# Substitutions in a helical minibinder for a bacterial GIY-YIG protein

Our target was a bacterial GIY-YIG domain-containing protein, possibly just one domain of it: MHAYPGTYTLVFRSSVEKPIKIGKLGTLFVKSGYYAYVGSAFGPGGLKARINHHVNRSSRPHWHLDYLRPALSVCEIWYTYDQARREHQWATIHSQARNVVQPLPGFGSSDCRCLSHLFFYRSKPSGTYFRRRIRSELNDHARFVIEKPQKNS

We began with this 88-residue minibinder: QHLSRAERRAELRRWLREFQAQLARIRRRRARYRARARAYRQQHHHHHHHHGQRRREEQDELNQRLLRIAEQEALEAIRHFRRQLAAL

The predicted pose of the binder on its target:
């Protein structure tokens, strides 16, 4: 993964059920299952810096996801180097998935008309299905990449 | 780490209050989207819609559906903490 700008989804697994306060936004009752988070990285360090921050735990929370991250394990990383800002379009695709829940309004979406950029799935969301939705619904979309987290030690 | 029964009860009451506040926030958001939906219907009577306005209406309809689900999630959490308090 390169430091280019782009859009991403982080797919997390949760094996816990407990309440977590998300800064001043509100409170989330974390459920066992899968959480998907949609974001973009058009600032310094691009996708590489942003995804590394979210994959590697933070001792001082800055984003809403930082409060939730200790309860989650990374399962998959989806991303694109598309120069268009695809975050809202990807959030819409997630929100239209069968049996998806957006449990905390305003999560990661303060600059967006989307209700939330955090999605809960009872079953692991399929990256290959998401790619099909992109191909059928979005024009001129760059390559969609699905990666699994790797321990590089 | 041990919590006394009193400390446990206080913790559960704090979480119950948090989710009751969350439910109220969700209900206020739902009311705002319902009001906007009625305003859009009044404008539709004049047949003067732009593409940007149509996309806003579609987003608002989606958000209303999602907020109904979020409300049920908050109610479920409230029931959860009430059950734990009753069993304490």

Let's get our bearings. The site included the target's strand residues P19 to K21 and L25 to F29, a helix bearing S95, and loops carrying V100 to G106 and R113 to L115. The binder's first helix lay mainly against the strands, while its second ran along the loops and reached back to the target's F29.

All the structures and outcomes here were computed, and none was measured in an experiment. A script chose each substitution and applied it to the best design so far, which I'll call the working design.

## Trial 1: W15F

The binder's W15, in the first helix, rested against the target's P19, I20 and T27. Replacing it with phenylalanine was predicted to diminish binding sharply. The complex could not be modelled reliably, so we have no new contacts to inspect. Perhaps the smaller ring covered too little of the strand surface.

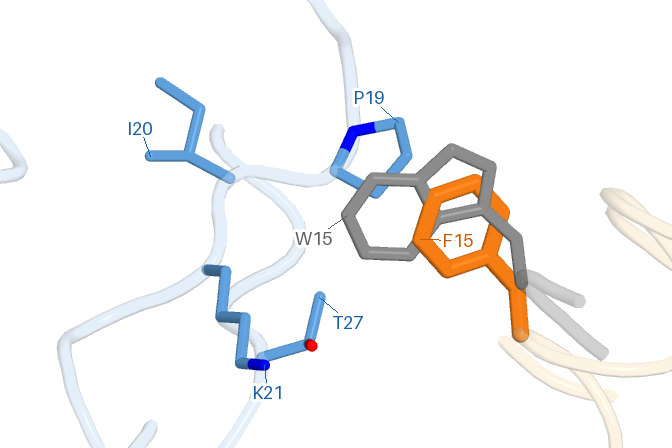
W15F beside the target's P19, I20, K21 and T27, with the old side chain gray, the new one orange and target residues blue. Each close-up shows one of several predicted models, with close polar atoms joined by dashes; the description keeps to bonds found in a majority of the models.

## Trial 2: L66M

In the binder's second helix, L66 touched the target's Q102 and L115. Methionine here gave a better predicted binder, which became the working design. M66 kept Q102 and traded L115 for S95 and V101, although the binder's Q59 lost its hydrogen bond to the target's H88. A flexible, unbranched chain probably followed this surface more closely than leucine could.

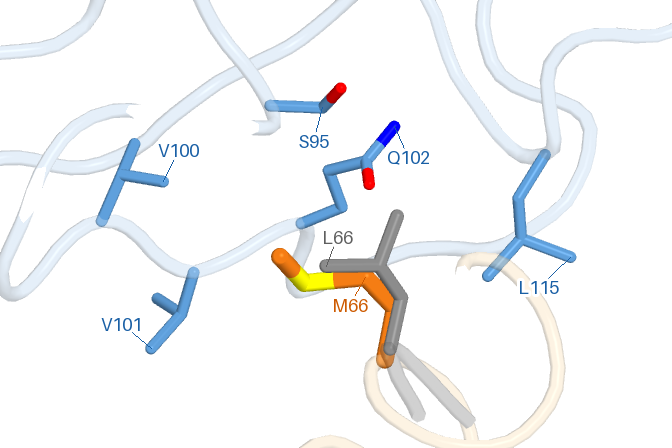
L66M among the target's S95, V101, Q102 and L115.

## Trial 3: Q59L

Earlier in that helix, the binder's Q59 lay against the target's R113. With leucine in its place, predicted binding fell steeply. No trustworthy arrangement of the complex emerged. One possibility is that a polar amide suited the charged arginine better than a branched hydrocarbon did.

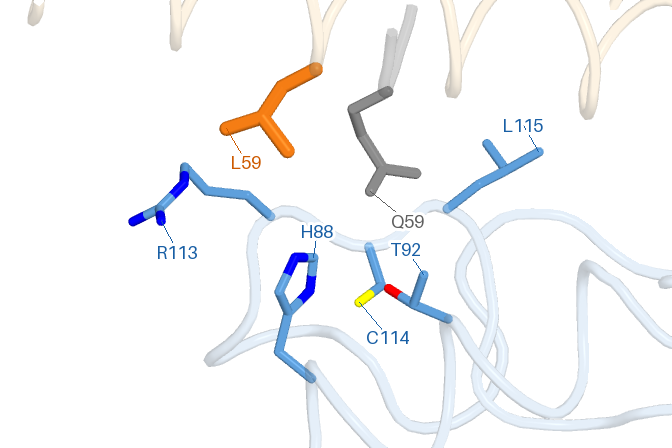
Q59L near the target's H88, T92 and R113.

## Trial 4: L62H

The binder's L62, also in the second helix, leaned on the target's S95. Histidine was predicted to boost binding, and it joined M66 in the working design. H62 stayed against S95 while hydrogen bonding to its backbone and to the target's Q102. Those bonds, which a leucine side chain cannot make, seem to have outweighed the loss of one between the binder's N63 and the target's L115 backbone.

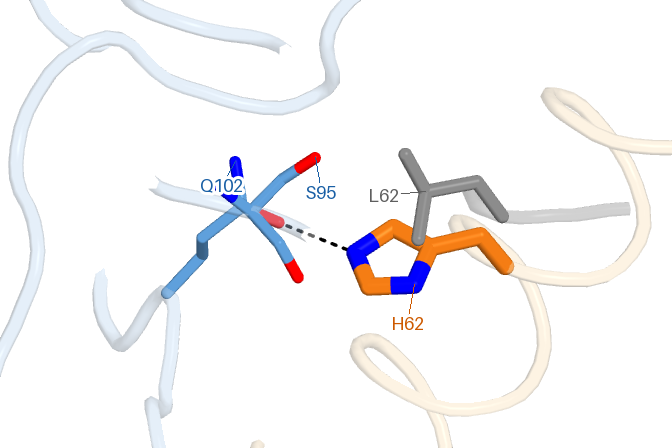
L62H with the target's S95 and Q102.

## Trial 5: N63R

Next door, the binder's N63 still hydrogen bonded to the target's R113 backbone and touched L115. The arginine variant was a much poorer predicted binder. R63 found no consistent partner, and in the other helix W15 lost the target's I20 while E18 lost close contact with K21 and T27. A long, positive side chain beside R113 may have displaced the binder where a short amide had fitted.

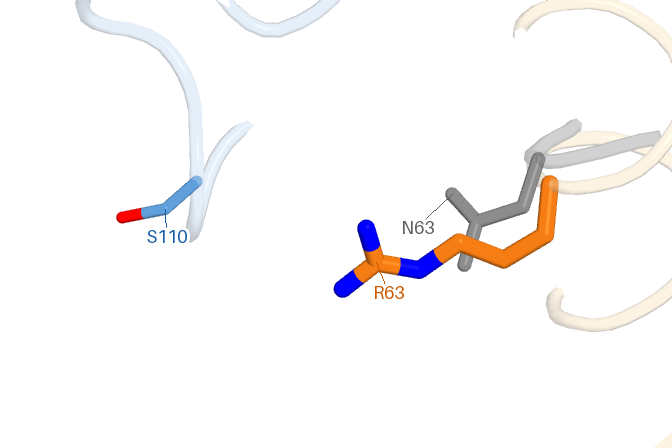
N63R near the target's S110, with the old binder superimposed on the new pose.

## Trial 6: R29H

Back in the first helix, the binder's R29 met the target's loop at P105. Histidine left predicted binding essentially unchanged, so R29 stayed. H29 also touched P105, though the binder's Q59 slipped away from the target's R113. Apparently this contact did not require arginine's length or charge.

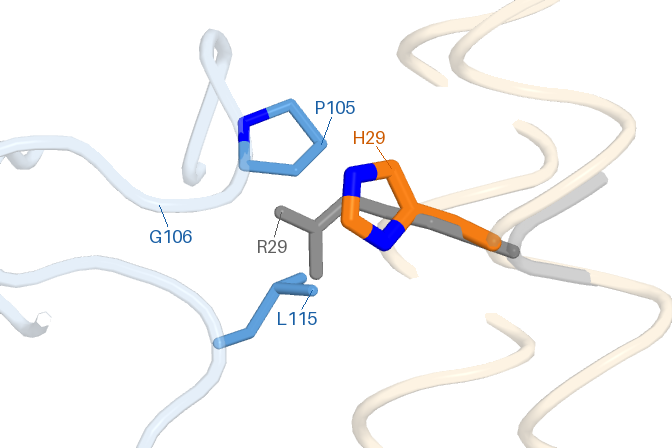
R29H near the target's P105, G106 and L115.

## Trial 7: M66S

In the working design, M66 sat against the target's V101 and Q102. Serine was predicted to diminish binding greatly. S66 only grazed those residues and L115, and the binder's Q59 and N63 both let go of the target's R113. Such a small side chain likely left a gap, loosening that stretch of helix.

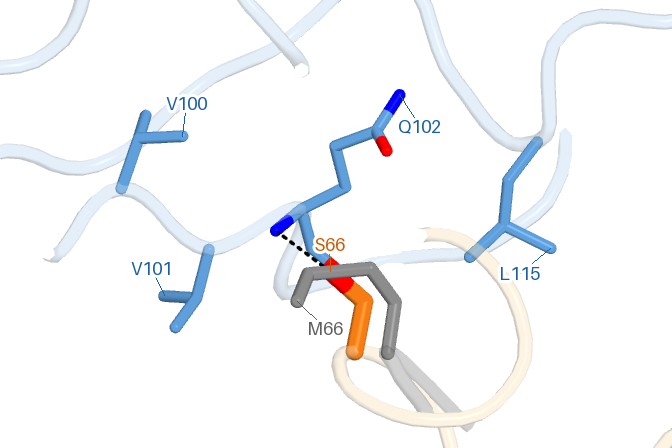
M66S beside the target's V101, Q102 and L115.

## Trial 8: L67P

The binder's L67 made hydrophobic contact with the target's P105 and L115. Putting proline there produced a far poorer predicted binder. P67 retained only L115. The binder's M66, A70 and E73 gained contacts, but W15 and E18 lost some of theirs on the strands. Proline cannot donate a backbone hydrogen bond, so it may have distorted the second helix as well as shortening the side chain.

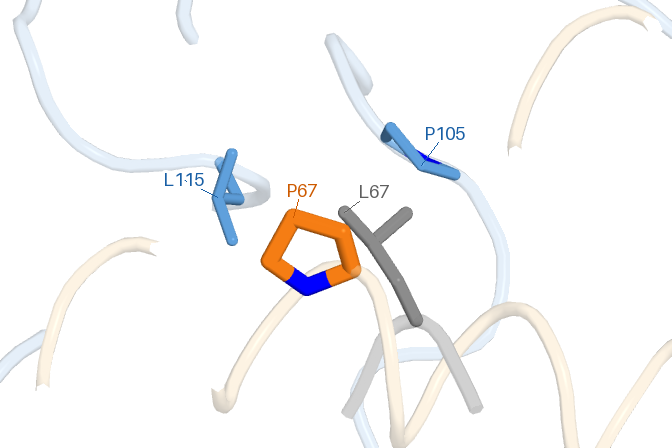
L67P against the target's P105 and L115.

## Trial 9: M66Y

Now take the binder's M66 again, with its contacts to the target's V101 and Q102, and substitute tyrosine. Predicted binding dropped markedly. Locally things looked reasonable: Y66 hydrogen bonded to Q102 and touched L115, and the binder's A70, E73 and A77 gained contacts. But W15 lost the target's I20, and E18 lost its salt bridge to K21. The bulky ring plausibly shifted the binder at the first helix's expense.

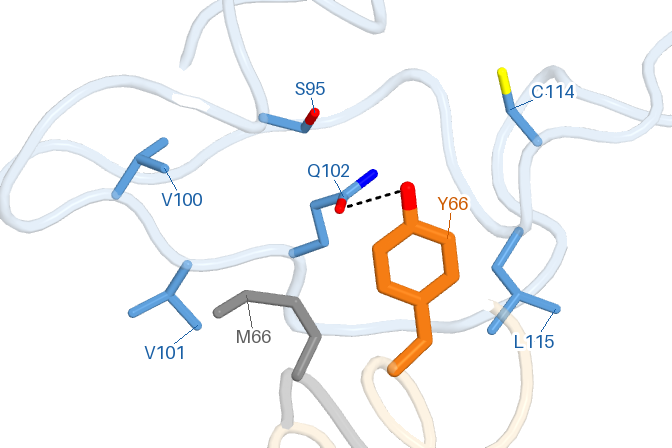
M66Y among the target's S95, V101, Q102 and L115.

## Trial 10: R25M

The binder's R25, in the first helix, merely brushed the target's L25, G26 and T27. Methionine made for a poorer predicted binder. M25 had only a faint contact with L25, and the binder's E18 lost its hydrogen bond and close contact with T27. Arginine may have helped indirectly by steadying its neighbours, though its own contacts did not explain the result.

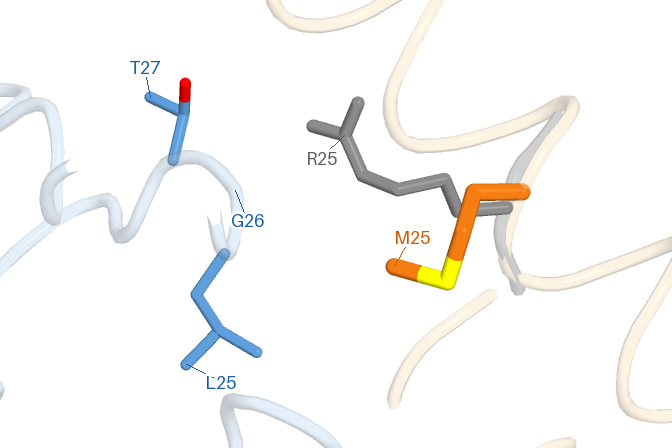
R25M near the target's L25, G26 and T27.

## Trial 11: W15Y

By now the binder's W15 covered the target's P19, I20, K21 and T27. Tyrosine was predicted to diminish binding severely. Y15 reached only P19, and the binder's E18 lost its salt bridge to K21 and its close contact with T27. Taken with phenylalanine, this suggested that being aromatic was not enough, and that the patch needed tryptophan's broad double ring.

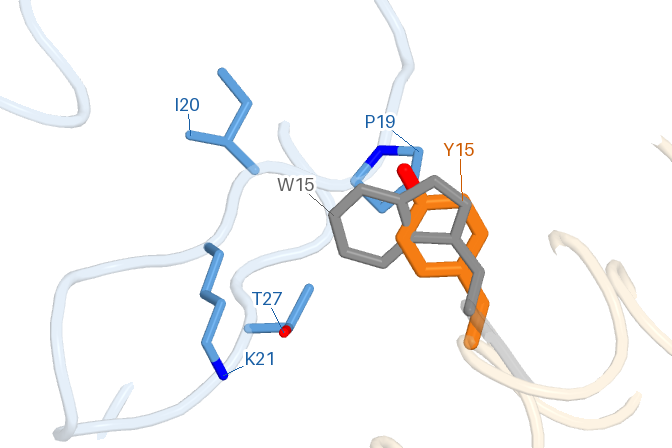
W15Y beside the target's P19, I20, K21 and T27.

## Trial 12: E73D

In the working design's second helix, E73 had only glancing contact with the target's K31, V101 and P103. Shortening it to aspartate made no appreciable difference to predicted binding, and E73 was kept. Yet D73 formed a salt bridge with K31, and the binder's M66 picked up the target's L115. Perhaps the new bridge barely repaid the cost of taking water away from its charges.

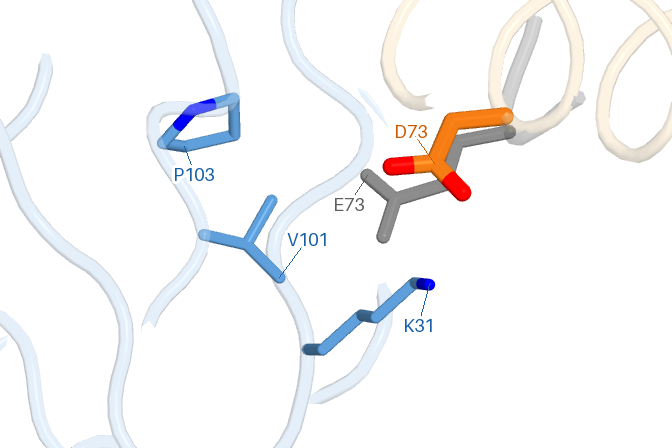
E73D near the target's K31, V101 and P103.

## Trial 13: F19Y

The binder's F19, in the first helix, nestled among the target's P19, T27, L28 and F29. Tyrosine adds just a hydroxyl, and the result was a much poorer predicted binder. Its placement on the target was too uncertain to interpret. My inference is that this largely hydrophobic patch offered the hydroxyl neither room nor a partner.

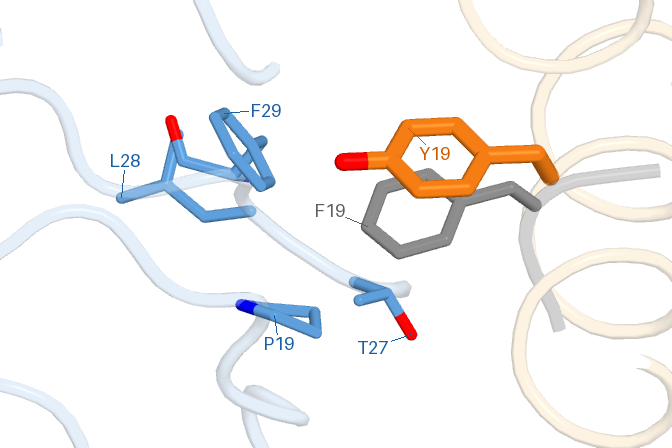
F19Y among the target's P19, T27, L28 and F29.

## Trial 14: M66F

Here phenylalanine replaced the binder's M66, against the target's V101 and Q102. A large loss of binding was predicted. There was no dependable model of the complex, but the result argued against blaming tyrosine's hydroxyl alone in the earlier trial. Across all the variants, this position seemed to suit a medium-sized aliphatic chain, with serine too small and the rings too bulky or rigid.

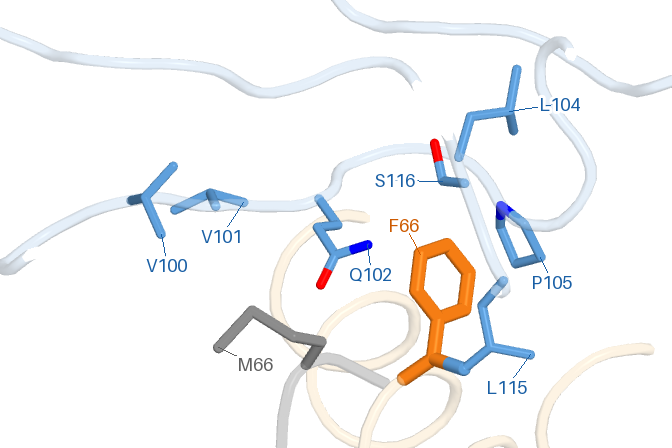
M66F surrounded by the target's V101, Q102, P105 and L115.

## Trial 15: A77E

Farther along the second helix, the binder's A77 just skimmed the target's F29. Glutamate was predicted to diminish binding. E77 did make fuller contact with F29, but it brought a negative charge to a hydrophobic ring. That mismatch, or the loss of helix-favoring alanine, may have cost more than the contact gained.

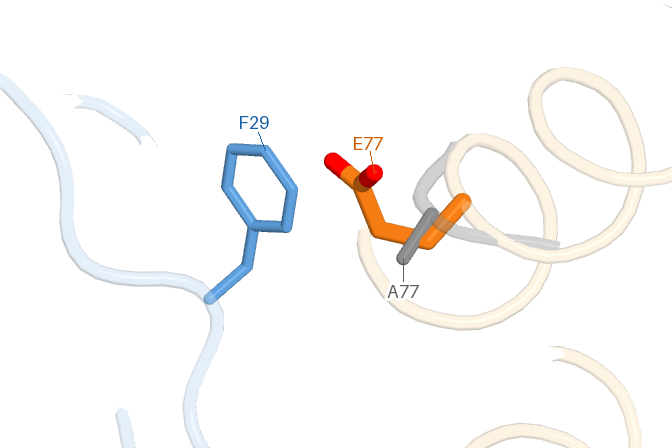
A77E beside the target's F29.

## Trial 16: R56Q

The binder's R56, in the second helix, lay against the target's R113, putting like charges close together. With glutamine, predicted binding was about the same, so R56 remained. Q56 kept the contact without the repulsion. Possibly water, or the binder's nearby D60, had already softened it.

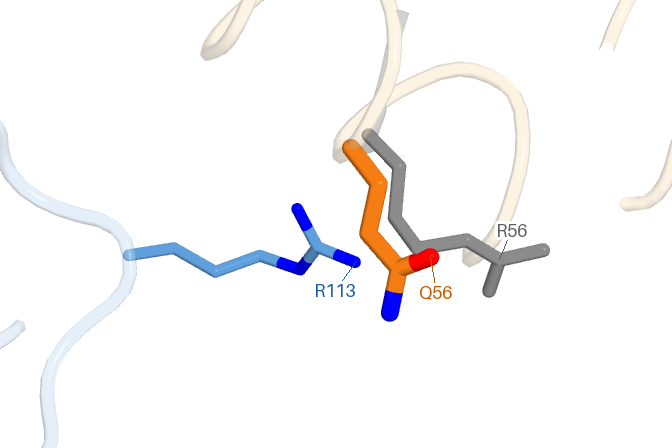
R56Q next to the target's R113.

## What this target wants from a binder

The best design carried L66M and L62H, and it was a far better predicted binder than the start, with a confidently modelled interface.

Its sequence was: QHLSRAERRAELRRWLREFQAQLARIRRRRARYRARARAYRQQHHHHHHHHGQRRREEQDEHNQRMLRIAEQEALEAIRHFRRQLAAL

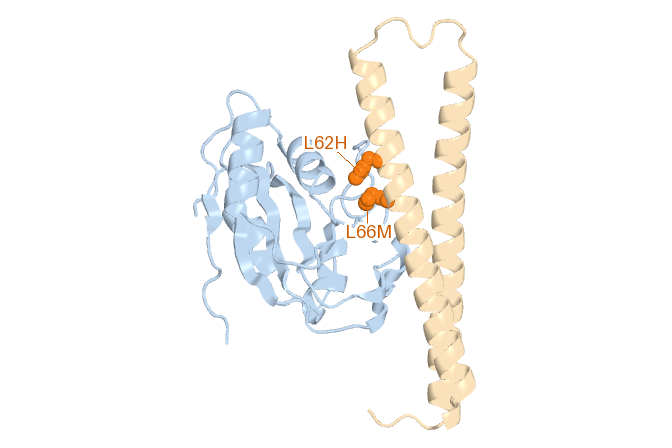
The whole final complex, with the target pale blue, the binder pale orange and the L62H and L66M side chains as orange spheres.

So what should we take home? On the target's strands, the predictions favored tryptophan at binder position 15, spanning P19 to K21 and T27, and phenylalanine at 19, against P19 and T27 to F29. The binder's E18 added a salt bridge to K21, and H80 and F81 met F29, though none of those was varied.

Along the second helix, they favored histidine at 62 for hydrogen bonds to the target's S95 and Q102, flexible methionine at 66 against V101 and Q102, and leucine at 67 against P105 and L115. Near the target's R113, they preferred the neutral amides of the binder's Q59 and N63 to leucine and arginine, respectively.

Binder positions 29, 56 and 73 tolerated the substitutions tried, so neither adding a salt bridge nor removing a repulsion guaranteed a predicted gain. The predictions argued against a smaller ring at 15, a hydroxyl at 19, methionine for arginine at 25, serine or an aromatic ring at 66, proline at 67 and glutamate at 77. Above all, they favored side chains that fitted their own patch while leaving both helices seated on the target.